Interviewer: The target is a methyltransferase from Xylariales: MAAAAVASTTGLMGMWNGTKDGATDGFIDWASGSTNVHDPLEVKIEVEDIRTLEPQPDYEHNGYGIVKHKSSLTPEQFLAGNDPEGKKYIEDVYFKEVAELVKQVTGSDIVVPYVFRIRQNSMKAGEFAANKLSHAALPVAHVDRDAVTGEDGVREILSDQADELIKQGKRYAQVNIWRTIDQPIQKWPLCFINHSGVQGWSYDTHLARVYPSNDPRIAIRGEKKHDSVVKYDPGYKYHYVSRLDLDEALVFSSFDSDVTKVSPHGAFWDDASPLDAPTRRSIEVRCWVFFD

The starting minibinder is: DFDFDFDFEDPEDYIDFFKELFDNWLELVKKNPSKSFLWTLGLMLMIFQNQWEEVDFFGEIEELLDEFEDKLDEILR

In silico complex, binder last:
Amino acid sequence: MAAAAVASTTGLMGMWNGTKDGATDGFIDWASGSTNVHDPLEVKIEVEDIRTLEPQPDYEHNGYGIVKHKSSLTPEQFLAGNDPEGKKYIEDVYFKEVAELVKQVTGSDIVVPYVFRIRQNSMKAGEFAANKLSHAALPVAHVDRDAVTGEDGVREILSDQADELIKQGKRYAQVNIWRTIDQPIQKWPLCFINHSGVQGWSYDTHLARVYPSNDPRIAIRGEKKHDSVVKYDPGYKYHYVSRLDLDEALVFSSFDSDVTKVSPHGAFWDDASPLDAPTRRSIEVRCWVFFD
Amino acid sequence: DFDFDFDFEDPEDYIDFFKELFDNWLELVKKNPSKSFLWTLGLMLMIFQNQWEEVDFFGEIEELLDEFEDKLDEILR
Repeated sequence: MAAAAVASTTGLMGMWNGTKDGATDGFIDWASGSTNVHDPLEVKIEVEDIRTLEPQPDYEHNGYGIVKHKSSLTPEQFLAGNDPEGKKYIEDVYFKEVAELVKQVTGSDIVVPYVFRIRQNSMKAGEFAANKLSHAALPVAHVDRDAVTGEDGVREILSDQADELIKQGKRYAQVNIWRTIDQPIQKWPLCFINHSGVQGWSYDTHLARVYPSNDPRIAIRGEKKHDSVVKYDPGYKYHYVSRLDLDEALVFSSFDSDVTKVSPHGAFWDDASPLDAPTRRSIEVRCWVFFD
Repeated sequence: DFDFDFDFEDPEDYIDFFKELFDNWLELVKKNPSKSFLWTLGLMLMIFQNQWEEVDFFGEIEELLDEFEDKLDEILR
């Protein structure tokens, strides 16, 4: 029975719009801001509320979903994560909670949380511009890694174990756990892009690579990593979770060696967001996962 | 290929680099607050966060990023 209609909202998301010079890859000089990358394509999106979908998307089938989960950490303990002692507490306590949740959701015994990010101020400029839209610094749709940066990334963290499991042909993913710190999410919710309706979607066909420039100061850092920006396809569907609450978390694969399971994503400005709603405060943990 | 180990034991070196980078980005926005450059800045921020995700051992980079975003908001008001 479809007792209620699918609820949705609208917003804008930036996507790849090619290069000014016809090159396949994008390059950005961080020192000057010079780039061959075109302004992003502004995509008007209709974003369906996962809560109202039947069947509801879930991690196993879609590579993203909502899970019921309440952390033992208080908002104050999360927000202390920007301090060295608070960071250690998150790594010692919250990473264990995340590892257990990811094991339950994925069925994998190999789950390695390796980094977290706390966001509480990073969207202020976008919030100011959202009413006007003419000056928006809109987030672009992306995956966190493609096949190259995924393999490099898992080897950076799991070293020889990754080498061995990859040689065995094991599927692996970067799985993110994302939750609100203190208030239901009303601003800048995450949008997941469902690409199951896009024939032949792959990292090579629907992503563009953007490299930092060869600034000598950046070149000293070591191996350059590119980032992956999503190319538009009319076959995409867009999903989000309305008012994600403190007893919930989002689970999604920001990279998967099986491309049918990766979840391209990005924050978007929800046109229905009240301007006086609290600034979004969130924590994201990234985990490497090997599947049997 | 310029691959070599980043020195994570000396936070002063990369904190100074990131301060200079962020200050430079703020100056670029002041010179060109166009919609086009703001979208380029969004890409630069995304790339920065992915390139340096393992570097913030002491929370100082997150504090620098928070300051940058506060200053950016002041410029764009």

Designer: Every structure and binding outcome here is a prediction drawn from a model of the interface, not a measurement.

Interviewer: What does M44K do in the binder's second helix?

Designer: It is predicted to be damaging. Lysine keeps methionine's contacts with target I28 and W30 and adds a hydrogen bond to the target's G33 backbone, but binder N24 and W25 lose their hydrogen bonds nearby. A charge probably suits this hydrophobic patch poorly. The starting design remains the reference.

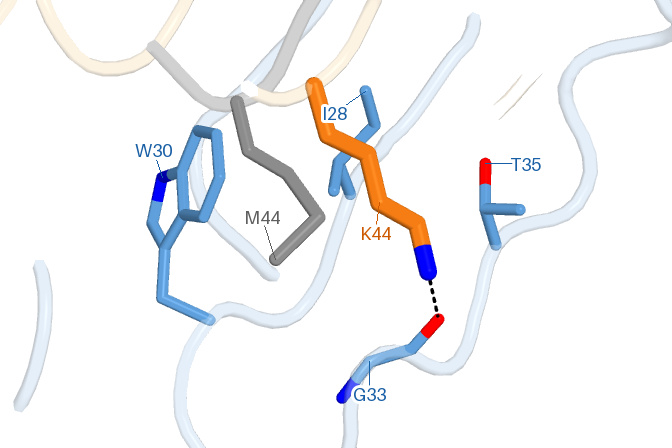
M44K beside target I28, W30 and G33, with the old side chain gray, the new one orange and target residues blue. Dashes in these pictures mark polar contacts in a single prediction; some don't hold up in repeat predictions, and the text doesn't count them.

Interviewer: What about D3Q/W39L/W52D?

Designer: The prediction is severely damaging, and the binder cannot be placed reliably. Binder D3 has no stable contact to lose, but W39 lies against target P40 and L138, and W52 against target W30. Losing these rings may matter, though no change is isolated.

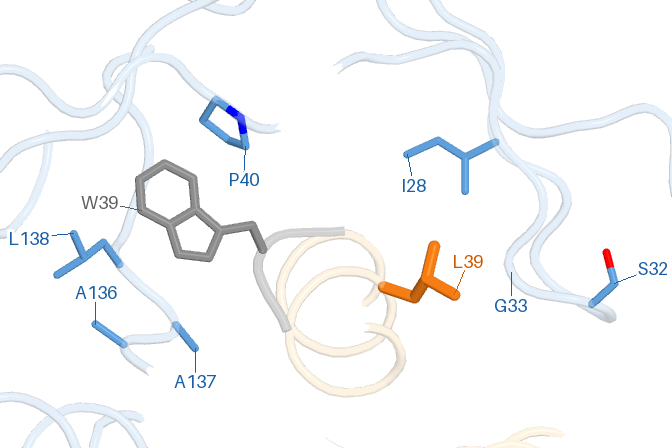
W39L, laid onto the reference pose, near target P40, A136 and L138.

Interviewer: And W39N alone?

Designer: That is predicted to be advantageous, and it becomes the reference. Tryptophan's broad contact and its hydrogen bond to the target's A136 backbone give way to hydrogen bonds with target D39 and the L138 backbone, while contact with target P40 remains. A compact polar side chain seems to suit these partners.

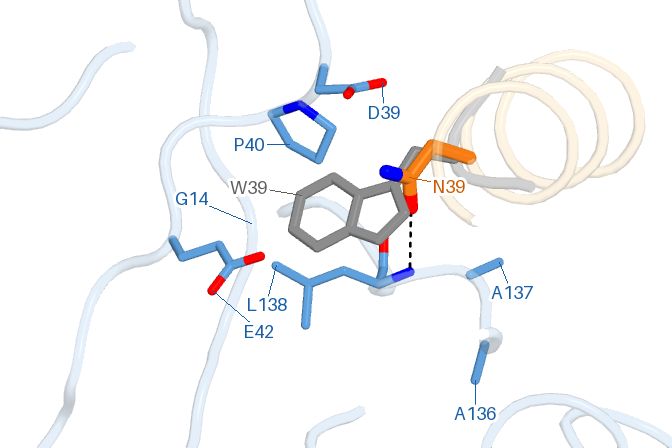
W39N with target D39, P40 and L138.

Interviewer: How does L21N/L43F fare?

Designer: This mutant is predicted to be severely damaging, leaving no trustworthy docked structure. In the reference, L21 in the first helix touches target W30, and L43 in the second meets target I28 and V210. Either added polarity or added bulk could disturb that packing.

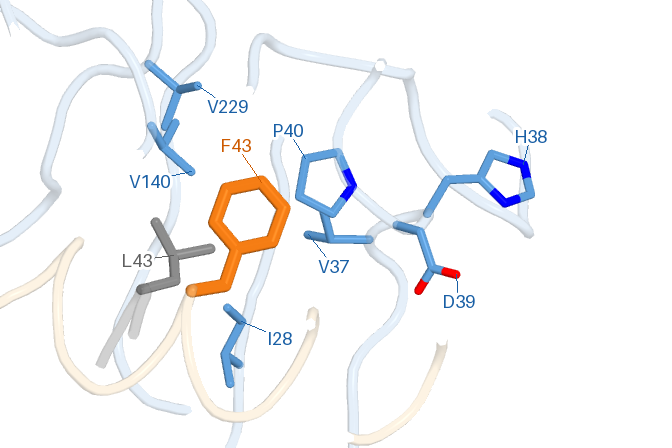
L43F near target I28, V37 and V140.

Interviewer: What happens with F17I/T40Y/G42F?

Designer: Together they are predicted to be damaging. In the second helix, Y40 extends from target G33 to I28 and T35, and F42 reaches target L138 and P139. However, I17 gives up phenylalanine's contact with target P216, and binder I47 leaves target W30. The new rings may displace useful packing.

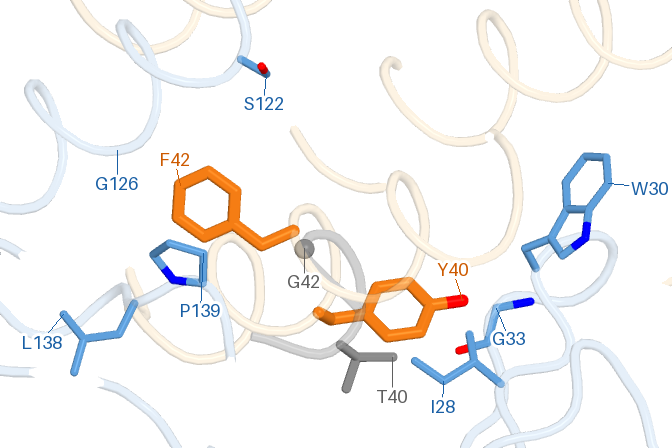
T40Y and G42F among target I28, G33, L138 and P139.

Interviewer: And Y14I/L38M/L72M, with a change in each helix?

Designer: They are predicted to be tolerated, with no real gain, so the reference stays. Position 14 loses target I220, position 72 loses target A125, and M38 keeps target H135 but not A136 or A137. These contacts look dispensable, or are offset by new ones, such as binder W52 meeting target I220.

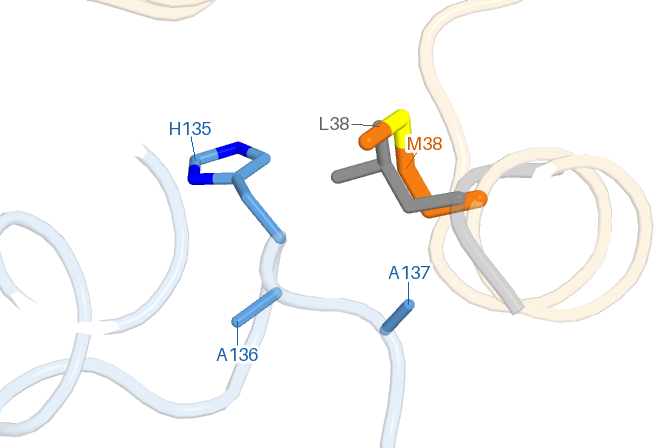
L38M beside target H135, A136 and A137.

Interviewer: What comes of L43A/E63D?

Designer: A severely damaging outcome is predicted, with the binder's position uncertain. Alanine is probably too short to replace leucine against target I28 and V210. But E63 in the third helix, which touches target N82 near the like-charged D83, is also shortened, so the cause is unresolved.

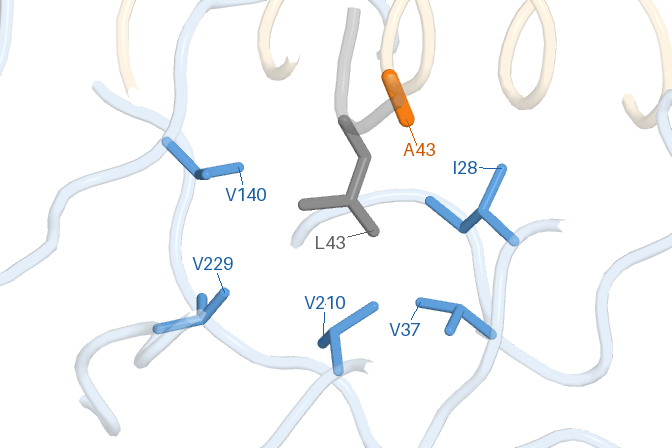
L43A near target I28, V140 and V210.

Interviewer: How about F37M/E69Y?

Designer: This pair is predicted to be advantageous and is carried forward. Binder F37 only grazes target S32 and G33, and methionine makes no lasting contact. In the third helix, Y69 gives up glutamate's salt bridge to target R119 and hydrogen bond to S122, but lies along target N121, S122 and A125. The ring may cover that surface better, though neither change is isolated.

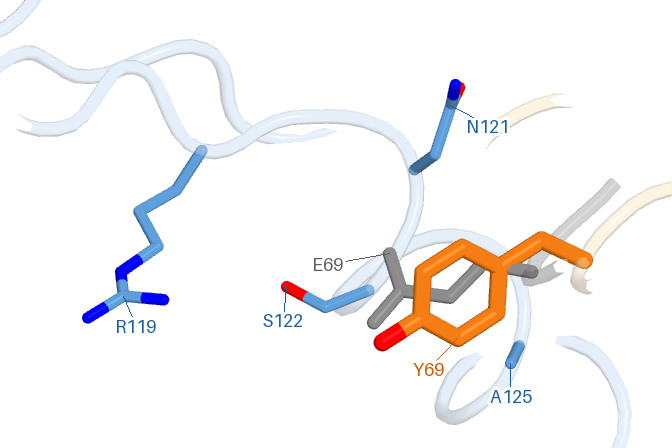
E69Y with target R119, N121, S122 and A125.

Interviewer: What does I47Q/W52Y/D73E bring?

Designer: It is predicted to be advantageous, making it the new reference. In the second helix, Q47 keeps isoleucine's contacts with target W30 and P212 while adding hydrogen bonds to W30 and the target's Y211 backbone. Y52 trades tryptophan's bond to target D215 for bonds to the R217 and I218 backbone, and nestles against target W30 and I220. Position 73 still touches target F128. Combining packing with hydrogen bonds plausibly helps, but the credit is shared.

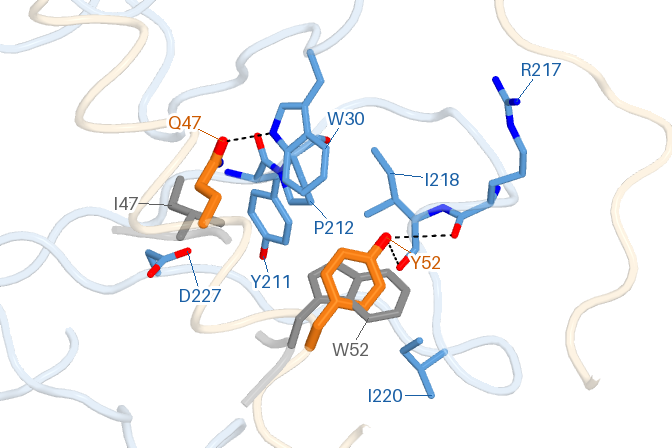
I47Q and W52Y among target W30, Y211, R217 and I218.

Interviewer: And M46F/E53G/F58M?

Designer: Overall it is predicted to be tolerated, but it does not replace the reference. F46 keeps methionine's contacts with target V140 and D227 and adds H142, while loop residue 58 moves from target P84 to R117. Glycine removes E53's bond to target Y114 and its salt bridges, including that to R286. Binder E54 picks up both of those partners, which may compensate.

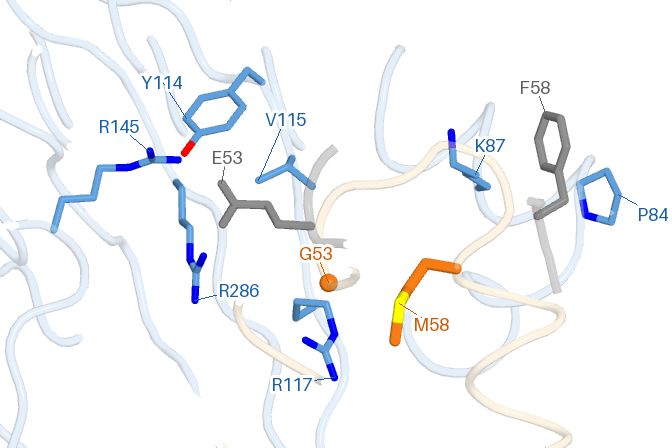
E53G and F58M near target P84, Y114, R117 and R286.

Interviewer: What about F4M, in the binder's opening loop?

Designer: It is predicted to be neutral, and the reference stands. Neither side chain holds a steady contact with the target, which probably explains the indifference.

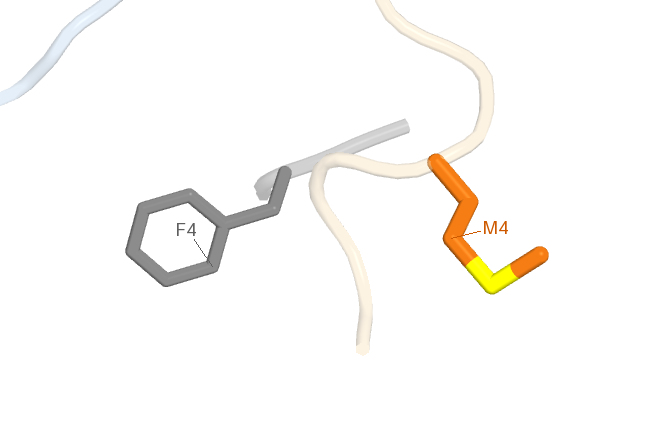
F4M, with the old binder laid onto the new pose and no target residue close enough to draw.

Interviewer: How does F6L/M44E compare?

Designer: It is predicted to be damaging. Loop residue 6 leaves target R217 and merely brushes I220, while E44 still sits against target I28 and W30. As with lysine earlier, a charge on this hydrophobic patch is a likely cost, though F6L may contribute.

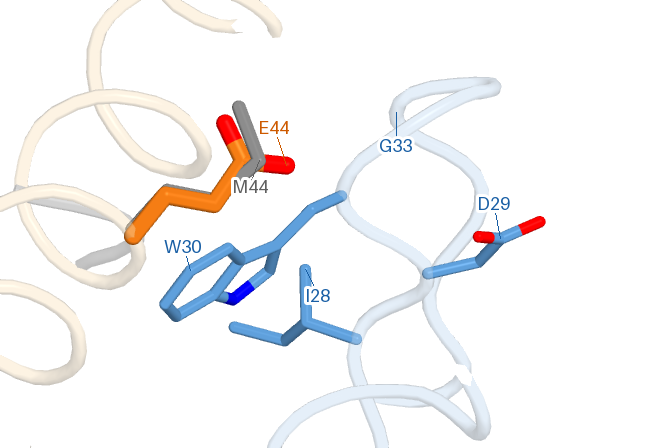
M44E beside target I28 and W30.

Interviewer: And F6W/F58M?

Designer: These loop changes are predicted to be tolerated, without displacing the reference. W6 only skims target R217, and M58 only skims target P84, where each phenylalanine makes firmer contact. Neither contact appears essential.

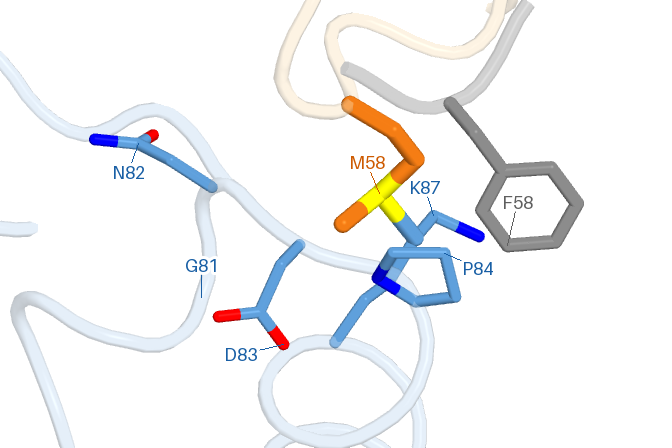
F58M near target N82, P84 and K87.

Interviewer: What does Q51R/E54Q/E62L do?

Designer: The predicted effect is neutral, so the reference holds. R51 touches target K225 but loses glutamine's hydrogen bonds to the target backbone at I218, E223 and K225. Q54 swaps a salt bridge with K225 for a hydrogen bond to target E156, and L62 still meets target N82. New contacts from binder F2 and F4 to target W30 may offset the losses.

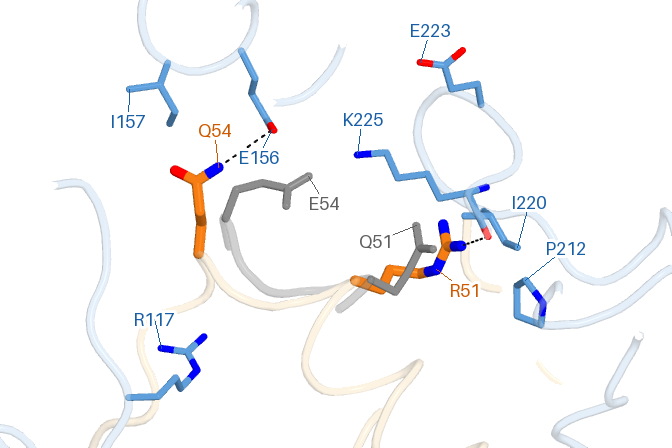
Q51R and E54Q near target E156, E223 and K225.

Interviewer: And E62V by itself?

Designer: Valine is predicted to be tolerated, with no gain over the reference. Like glutamate and leucine, it rests against target N82, suggesting that this third-helix position needs no charge.

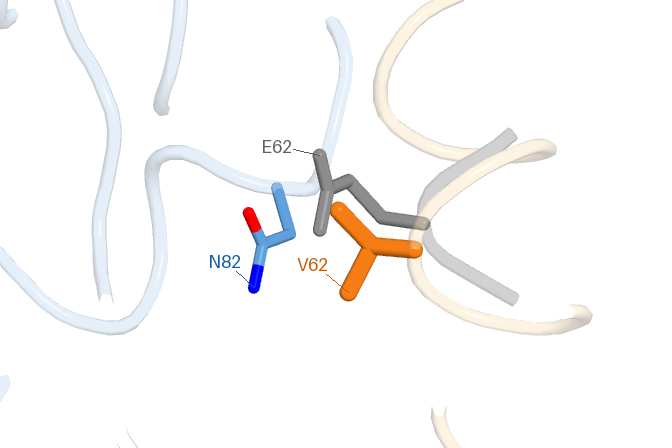
E62V beside target N82.

Interviewer: What about L43F by itself?

Designer: It is predicted to be tolerated, and the reference is unchanged. The ring keeps leucine's contacts with target I28 and V140 and also reaches V37 and P40, so there seems to be room. That casts suspicion on L21N in the earlier pair, although the reference has since changed.

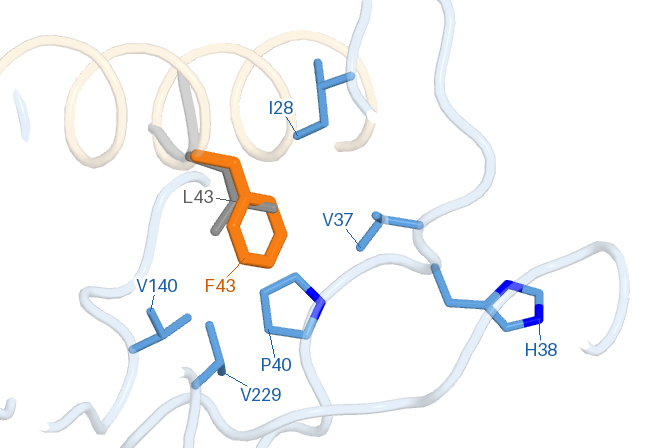
L43F among target I28, V37, P40 and V140.

Interviewer: And F8Y/L43Y?

Designer: Both together are predicted to be neutral. Loop residue 8 stays against target P216, and Y43 touches the same target residues as F43. The added hydroxyls bring no evident benefit, and the reference stays.

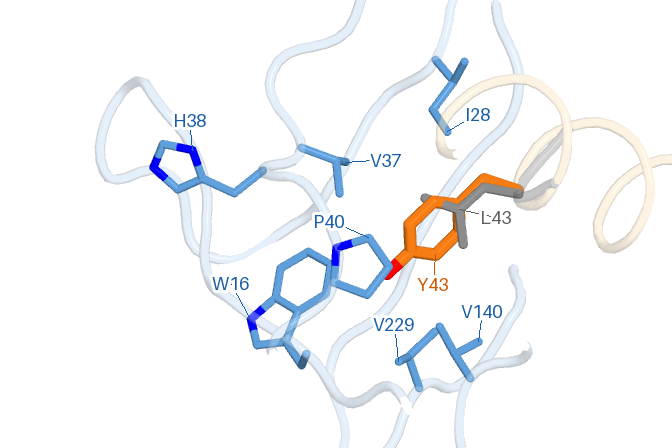
L43Y among target I28, V37, P40 and V140.

Interviewer: Which design is best overall?

Designer: The one carrying F37M/W39N/I47Q/W52Y/E69Y/D73E, predicted to bind far better than the start, with a confidently modelled interface: DFDFDFDFEDPEDYIDFFKELFDNWLELVKKNPSKSMLNTLGLMLMQFQNQYEEVDFFGEIEELLDEFYDKLEEILR

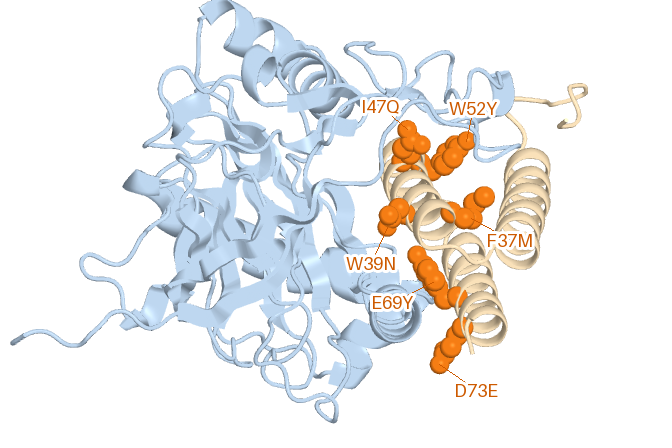
The final complex, with the target pale blue, the binder pale orange and side chains that differ from the start as orange spheres.

Interviewer: What does this target want from a binder?

Designer: The predictions favor a second helix that combines hydrophobic packing with well-placed hydrogen bonds. Around target I28, W30 and V140, they favor methionine at binder position 44, leucine or an aromatic ring at 43, and probably leucine at 21 in the first helix. Asparagine at 39 suits target D39 and the nearby backbone, the clearest single gain. Q47 and Y52, bonding to the target backbone at Y211, R217 and I218, are favored too, as is Y69 along target N121 and S122, though each arrives with other changes.

Binder positions 4, 58 and 62 look permissive, and even E53's salt bridges appear replaceable. The predictions argue against a charge at 44 and, less certainly, against polarity at 21, alanine at 43, aspartate at 52, or bulky rings at 40 and 42 together.